Side-chain changes in a minibinder against a tetratricopeptide repeat protein

The target is a tetratricopeptide repeat protein, or possibly one domain of it, from the Bacteroidota/Chlorobiota group. Its sequence is: MSADRLSQLESFYEDDPEDPFTRFALAQEHLKNDDVDEALSFFEELVETDPDYVGTYYHLGKLYERLGRTEEAITTYEQGIEVAREQKDQKNLSELQDAKLKAEGVGFE

The site is a largely helical surface where phenylalanines lie among polar and charged residues. The starting design is a 74-residue minibinder: SKELEGMTPAERFDEYVKMAGRKYLKIAKESPKGSPEAQKAIENLEILLEKPSKNDYTDEELEALIEELKKVVQ

Folding the sequences together gives this model.
Amino acid sequence: MSADRLSQLESFYEDDPEDPFTRFALAQEHLKNDDVDEALSFFEELVETDPDYVGTYYHLGKLYERLGRTEEAITTYEQGIEVAREQKDQKNLSELQDAKLKAEGVGFE
Amino acid sequence: SKELEGMTPAERFDEYVKMAGRKYLKIAKESPKGSPEAQKAIENLEILLEKPSKNDYTDEELEALIEELKKVVQ
Repeated sequence: MSADRLSQLESFYEDDPEDPFTRFALAQEHLKNDDVDEALSFFEELVETDPDYVGTYYHLGKLYERLGRTEEAITTYEQGIEVAREQKDQKNLSELQDAKLKAEGVGFE
Repeated sequence: SKELEGMTPAERFDEYVKMAGRKYLKIAKESPKGSPEAQKAIENLEILLEKPSKNDYTDEELEALIEELKKVVQ
């Protein structure tokens, strides 16, 4: 949606381009607009610069699946599982484990 | 402030959303990582950004929301 949301996030990005929340939210907003290359760029950069931002891994993995890059999706989920375990983040751990299992099930056919 | 005087309620709402969002981001950045203060600031920011488009509100609703946002900004 919405031009309002993207405009708001771009204003935050101009203030602090390195903020992981803003970069994460921009990636998600670009996905809503079907701007896959932009979303992928933001998520991949987040993994490099803010590897402990656990929210990145689920969404990047789902984006890889959408692109047919199932092996990269599984690797991404595995990375996120390790981060979530270290942080004792049970909610993200459960979501990432479920996503990994589902992606592996598609790959067994 | 004077820059806001010539704006419609929808334009002023958008500006106050931006100002409140900047304040929450500043709180999160300046608070210890993982602290309750940082977590609360991000939660408030998420709620702020999930509000419907300004086009989904009446002018009266926008004015009420602006008054609430002023408390956050100040």

All structures and outcomes described here are model predictions rather than experimental findings. Initially, binder helix 1 runs past target Q8, S11, F12, D15 and D16, while helix 2 covers target F21 and reaches target D4 and R5. Each mutant is compared with the parent, the best design up to that point. Residues belong to the binder unless marked as the target's.

L25N, in helix 1, ranks far lower than the starting design. Leucine rests against target F12 and F21, and the mutant cannot be placed reliably. Asparagine is probably too polar for these rings and too short to find other partners.

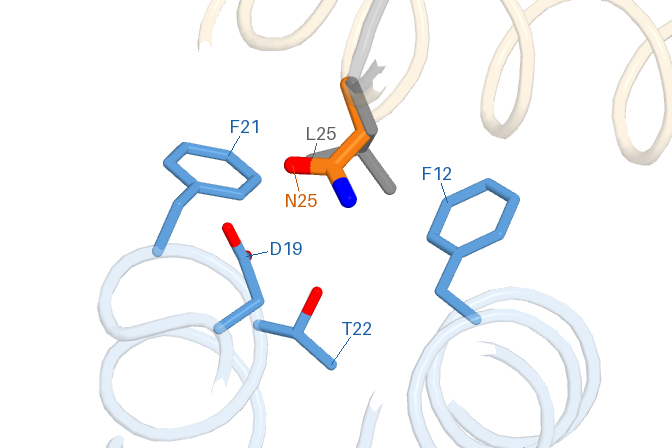
L25N on the parent's pose near target F12 and F21, with the old side chain gray, the new one orange and target residues blue. Dashes in these pictures mark polar contacts in a single prediction; the text follows the consensus of the predictions, so the two can differ.

L45Y, in helix 2, underperforms in silico. The parent's leucine contacts target F21, whereas the mutant's position is uncertain. A bulkier, more rigid tyrosine may not fit there.

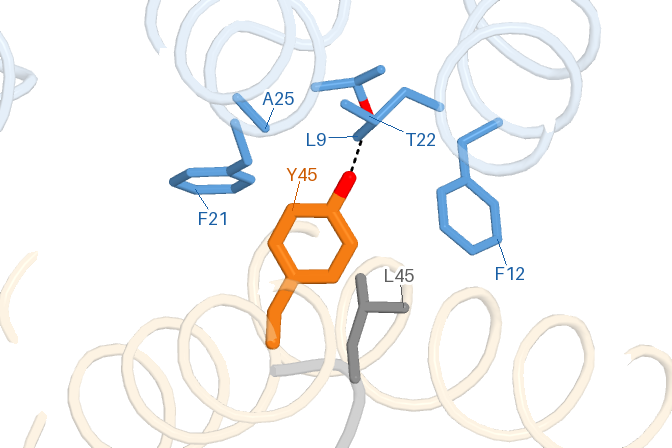
L45Y beside target L9, F12 and F21.

Combining I42K with L45Y is predicted to be strongly deleterious. Both original helix 2 residues lie against target F21, and no dependable complex emerges without them. A charge beside the ring plausibly adds to the cost of the tyrosine.

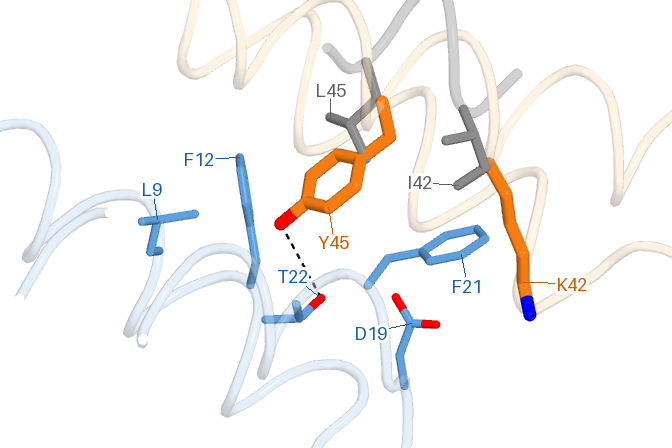
I42K and L45Y around target F12 and F21.

The mutant carrying K33R and E50V ranks much lower. In the parent, loop residue K33 forms a salt bridge with target D52, and E50 in helix 2 grazes target R5. The mutant's placement is unresolved, and neither change can be blamed alone.

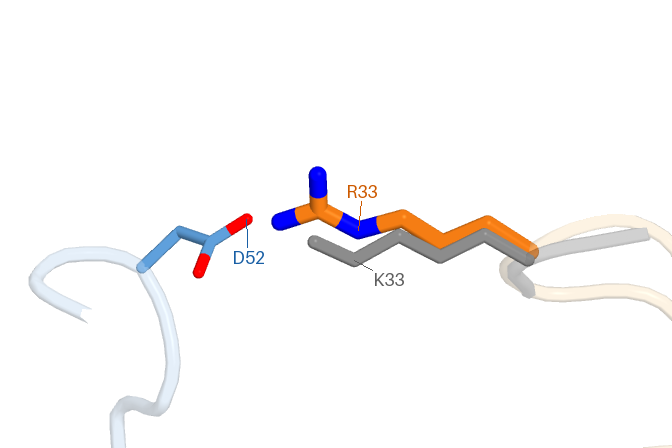
K33R on the parent's pose, with target D52.

D14E, in helix 1, is predicted to be neutral and is not kept. Either acid hydrogen bonds to target Q8, so the extra length appears to add nothing.

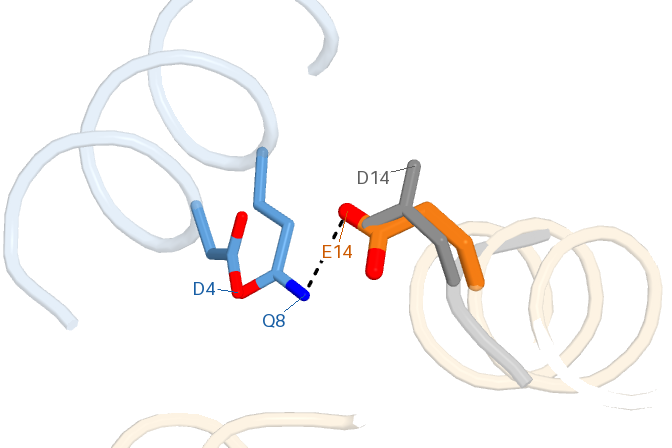
D14E near target D4 and Q8.

E46Y, in helix 2, leaves the ranking essentially unchanged and is set aside. Tyrosine retains the contact with target F21 and adds target F24. Elsewhere, S53 reaches target M1 while L49 leaves target Q8, so gains and losses may cancel.

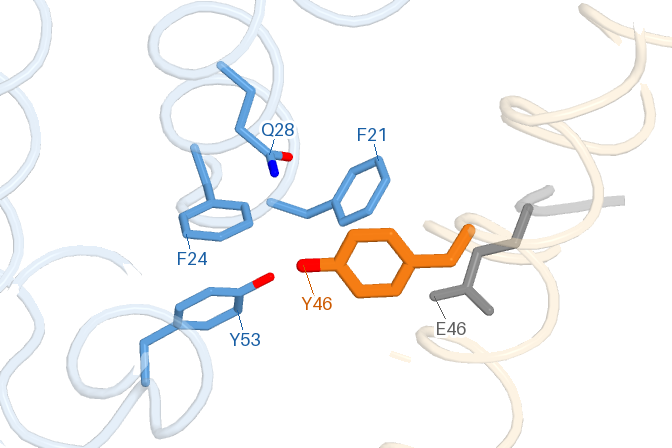
E46Y with target F21, F24, Q28 and Y53.

Together, V17I and R22K in helix 1 underperform severely in silico. In the parent, V17 touches target Q8, while R22 hydrogen bonds to target S11, lies against target F12 and pairs with target D15. The mutant has no well-defined binding mode. Lysine may be unable to reproduce arginine's network, although the isoleucine could also contribute.

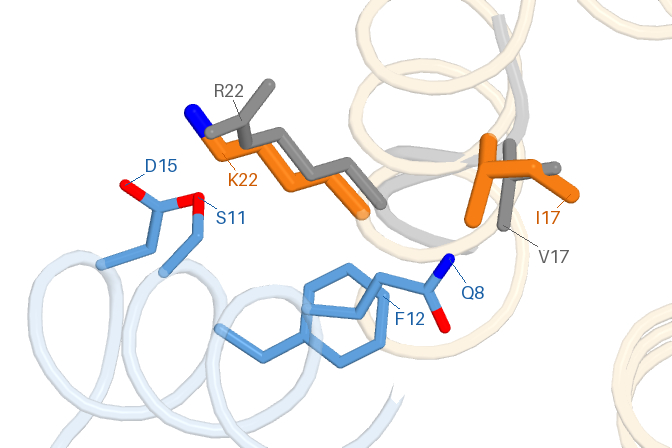
V17I and R22K on the parent's pose, with target Q8, S11, F12 and D15.

E46R with E50A ranks far lower. These helix 2 glutamates lie against target F21 and at the edge of target R5, respectively. No trustworthy arrangement is obtained for the mutant, but a more positive surface could repel target R5.

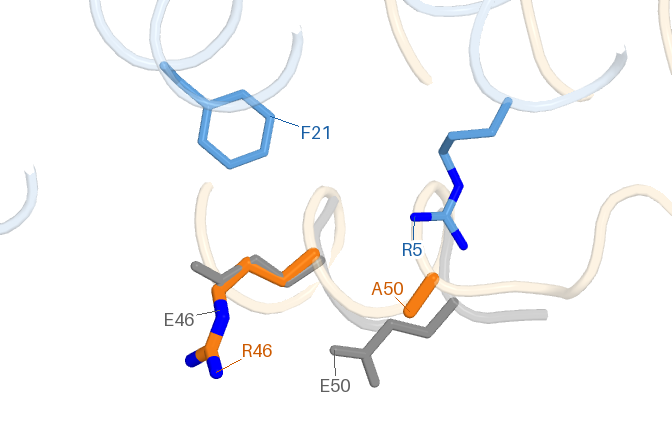
E46R and E50A on the parent's pose, with target R5 and F21.

R22E is predicted to be highly deleterious. It removes the arginine that engages target S11, F12 and D15, and the binder's orientation becomes uncertain. An acid facing target D15 probably turns attraction into repulsion.

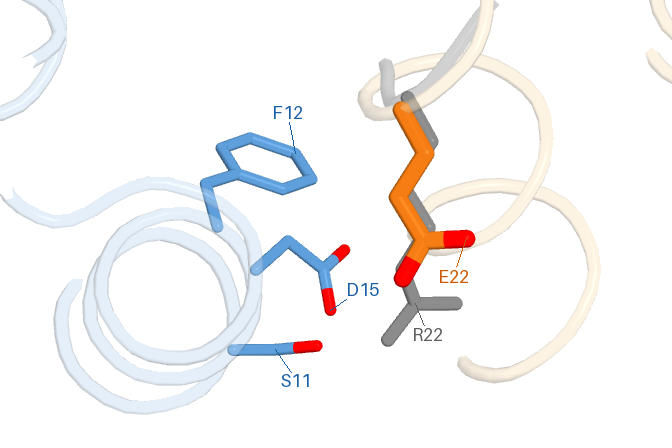
R22E on the parent's pose, with target S11, F12 and D15.

D14Q with P52A outperforms the starting design in silico and becomes the parent. Q14 keeps the hydrogen bond to target Q8, adds one involving the backbone, and touches target D4. A52 brushes target D4, where proline had no lasting contact. Meanwhile, hydrogen bonds from L49 to target R5 and from S53 and K54 to target D4 disappear. Removing an acid near target D4 may help, as may removing a proline from helix 2, but the effects are not separated.

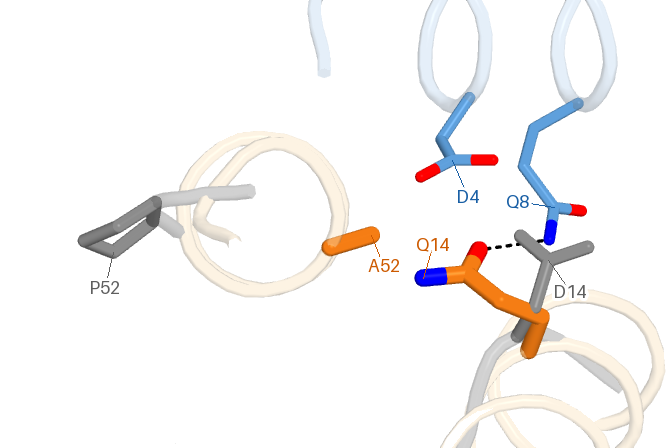
D14Q and P52A near target D4 and Q8.

Against this parent, Q14E with N55D ranks much lower. E14 retains only the backbone hydrogen bond to target Q8 and exchanges target D4 for target A3. Loop position 55, previously free, skims target S2, and K18 gains contact with target Q8. Added negative charge near target D4 is a possible cause, though either change could be responsible.

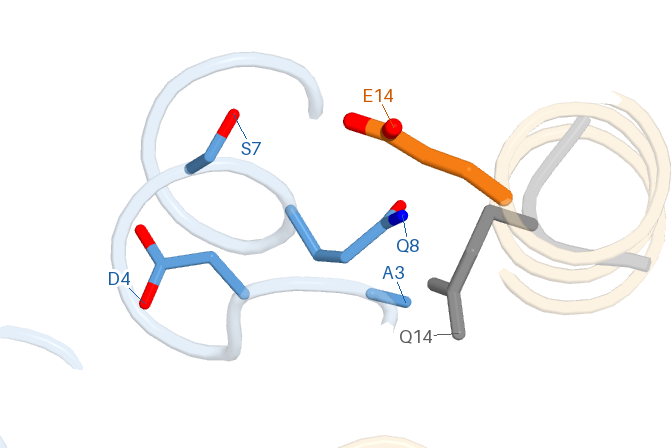
Q14E with target A3, D4, S7 and Q8.

The helix 1 pair L25Y and K29Y is predicted to be strongly deleterious. It replaces the leucine on target F12 and F21 and the lysine paired with target D16, leaving no credible docking. Crowding by the rings or loss of the positive charge could account for this.

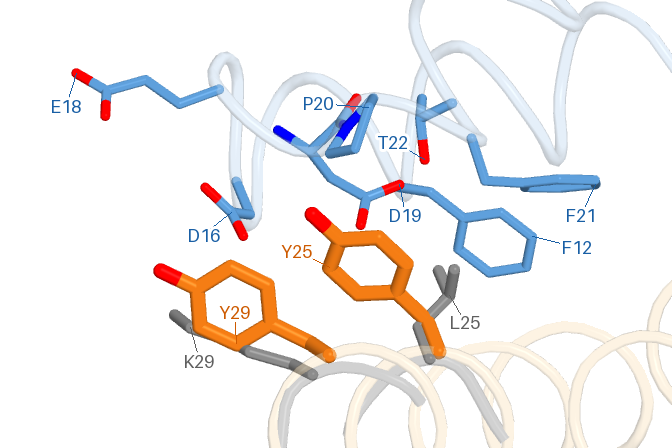
L25Y and K29Y on the parent's pose, with target F12, D16, D19 and F21.

L49M with K51Y, both in helix 2, underperforms by a wide margin in silico. L49 nestles among target R5, Q8, F12 and F21, whereas K51 has no persistent partner. Disturbing the leucine's fit is a plausible cause, but the mutant's geometry is uncertain and neither change is tested alone.

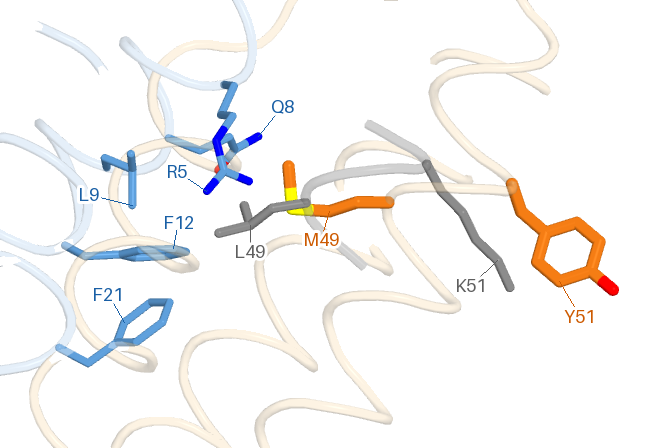
L49M and K51Y on the parent's pose, with target R5, Q8, F12 and F21.

L25R ranks higher and is carried forward. Position 25 gives up target F12 and F21 for salt bridges with target D15 and D16 and contact with target D19. The binder shifts: V17 moves from target Q8 to target F12, R22 settles against target D15, and K33 meets target Q87. Q14 loses its contact with target D4 and its backbone hydrogen bond with target Q8. Arginine's reach into the acidic patch apparently outweighs these losses.

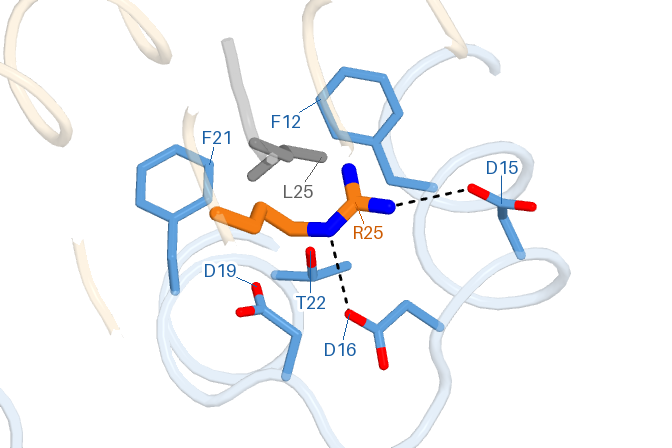
L25R among target F12, D15, D16, D19 and F21.

A large drop in rank follows R25Y with K54D. Tyrosine cannot form the arginine's salt bridges with target D15 and D16, while loop residue K54 only grazes target A3 in the parent. The mutant is not reliably positioned. Both changes make the binder more negative, which may suit this acidic target poorly.

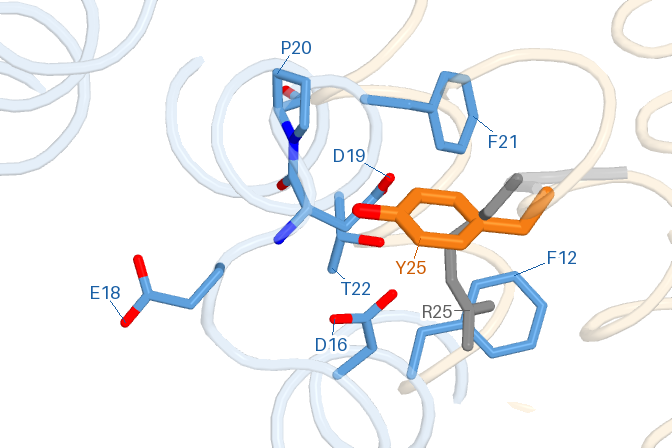
R25Y on the parent's pose, with target F12, D16, D19 and F21.

E50D is predicted to be neutral, so the parent stands. Aspartate forms a salt bridge with target R5 where glutamate had no stable contact, and R25 gains target F12. These added contacts do not explain the unchanged rank.

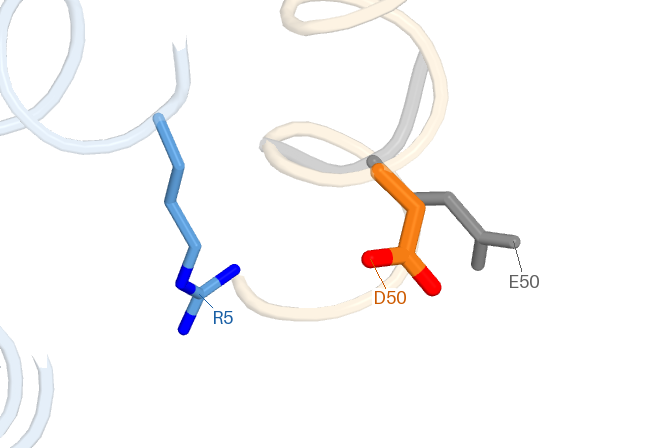
E50D beside target R5.

K29R with E50D outperforms the parent in silico, and both changes are kept. K29 has no regular partner in the parent, but R29 forms salt bridges with target D16 and D19 and leans on target P20. Again D50 pairs with target R5 and R25 gains target F12. Because E50D alone is neutral, the benefit probably comes from K29R, by itself or in concert with D50.

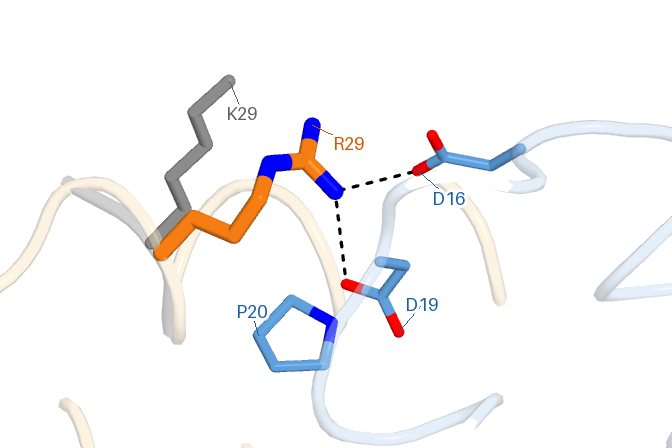
K29R with target D16, D19 and P20.

R25N with S53Q ranks far below this parent. R25 spans target F12, D15, D16 and D19, while S53 in helix 2 sits against target D4 and R5 and hydrogen bonds to the latter's backbone. No convincing complex is modelled for the mutant. Asparagine likely lacks the necessary reach and charge, and glutamine may be too large for the serine's place.

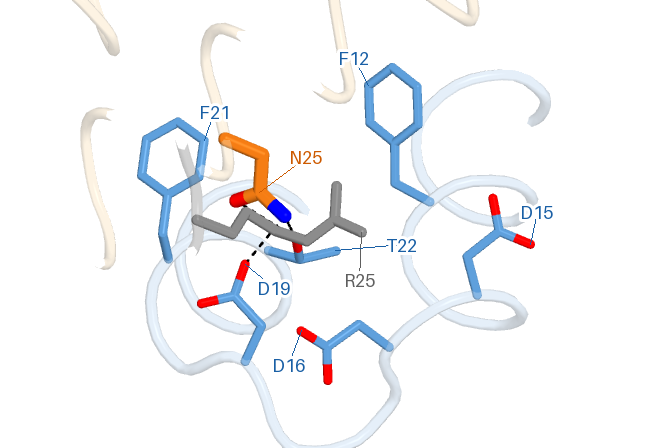
R25N on the parent's pose, with target F12, D15, D16 and D19.

The best design overall carries D14Q, L25R, K29R, E50D and P52A. It ranks far higher than the start, and its interface is predicted with confidence. Its sequence is: SKELEGMTPAERFQEYVKMAGRKYRKIARESPKGSPEAQKAIENLEILLDKASKNDYTDEELEALIEELKKVVQ

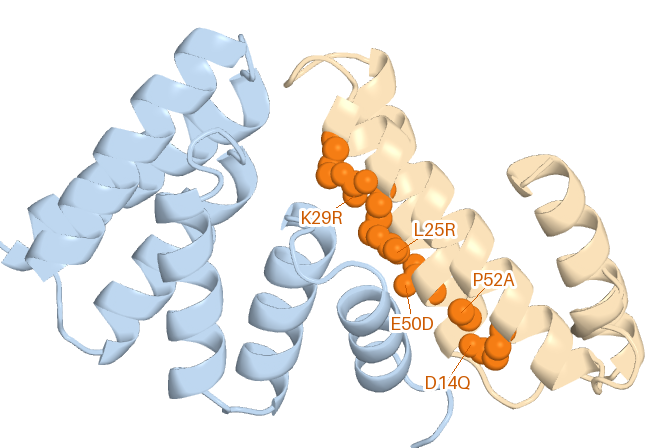
The final complex, with the target pale blue, the binder pale orange and side chains that differ from the start as orange spheres.

For this target, the predictions favor an aliphatic core bordered by complementary charges. I42, L45 and L49 cover target F21, while V17 and L49 meet target F12. Along helix 1, arginines at 22, 25 and 29 supply long, positive side chains for target D15, D16 and D19. On helix 2, acids at 46 and 50 pair with target R5, although tyrosine is tolerated at 46 in the starting design. Near target D4 and Q8, the favored residues are uncharged: glutamine at 14 together with alanine at 52, and a small serine at 53.

The predictions disfavor an acid at 22, asparagine at 25 and tyrosine at 45. With less certainty, because the evidence comes from paired changes, they also argue against lysine at 22 or 42, tyrosine at 25 or 29, methionine at 49, removing both acids near target R5, and adding acids near target D4.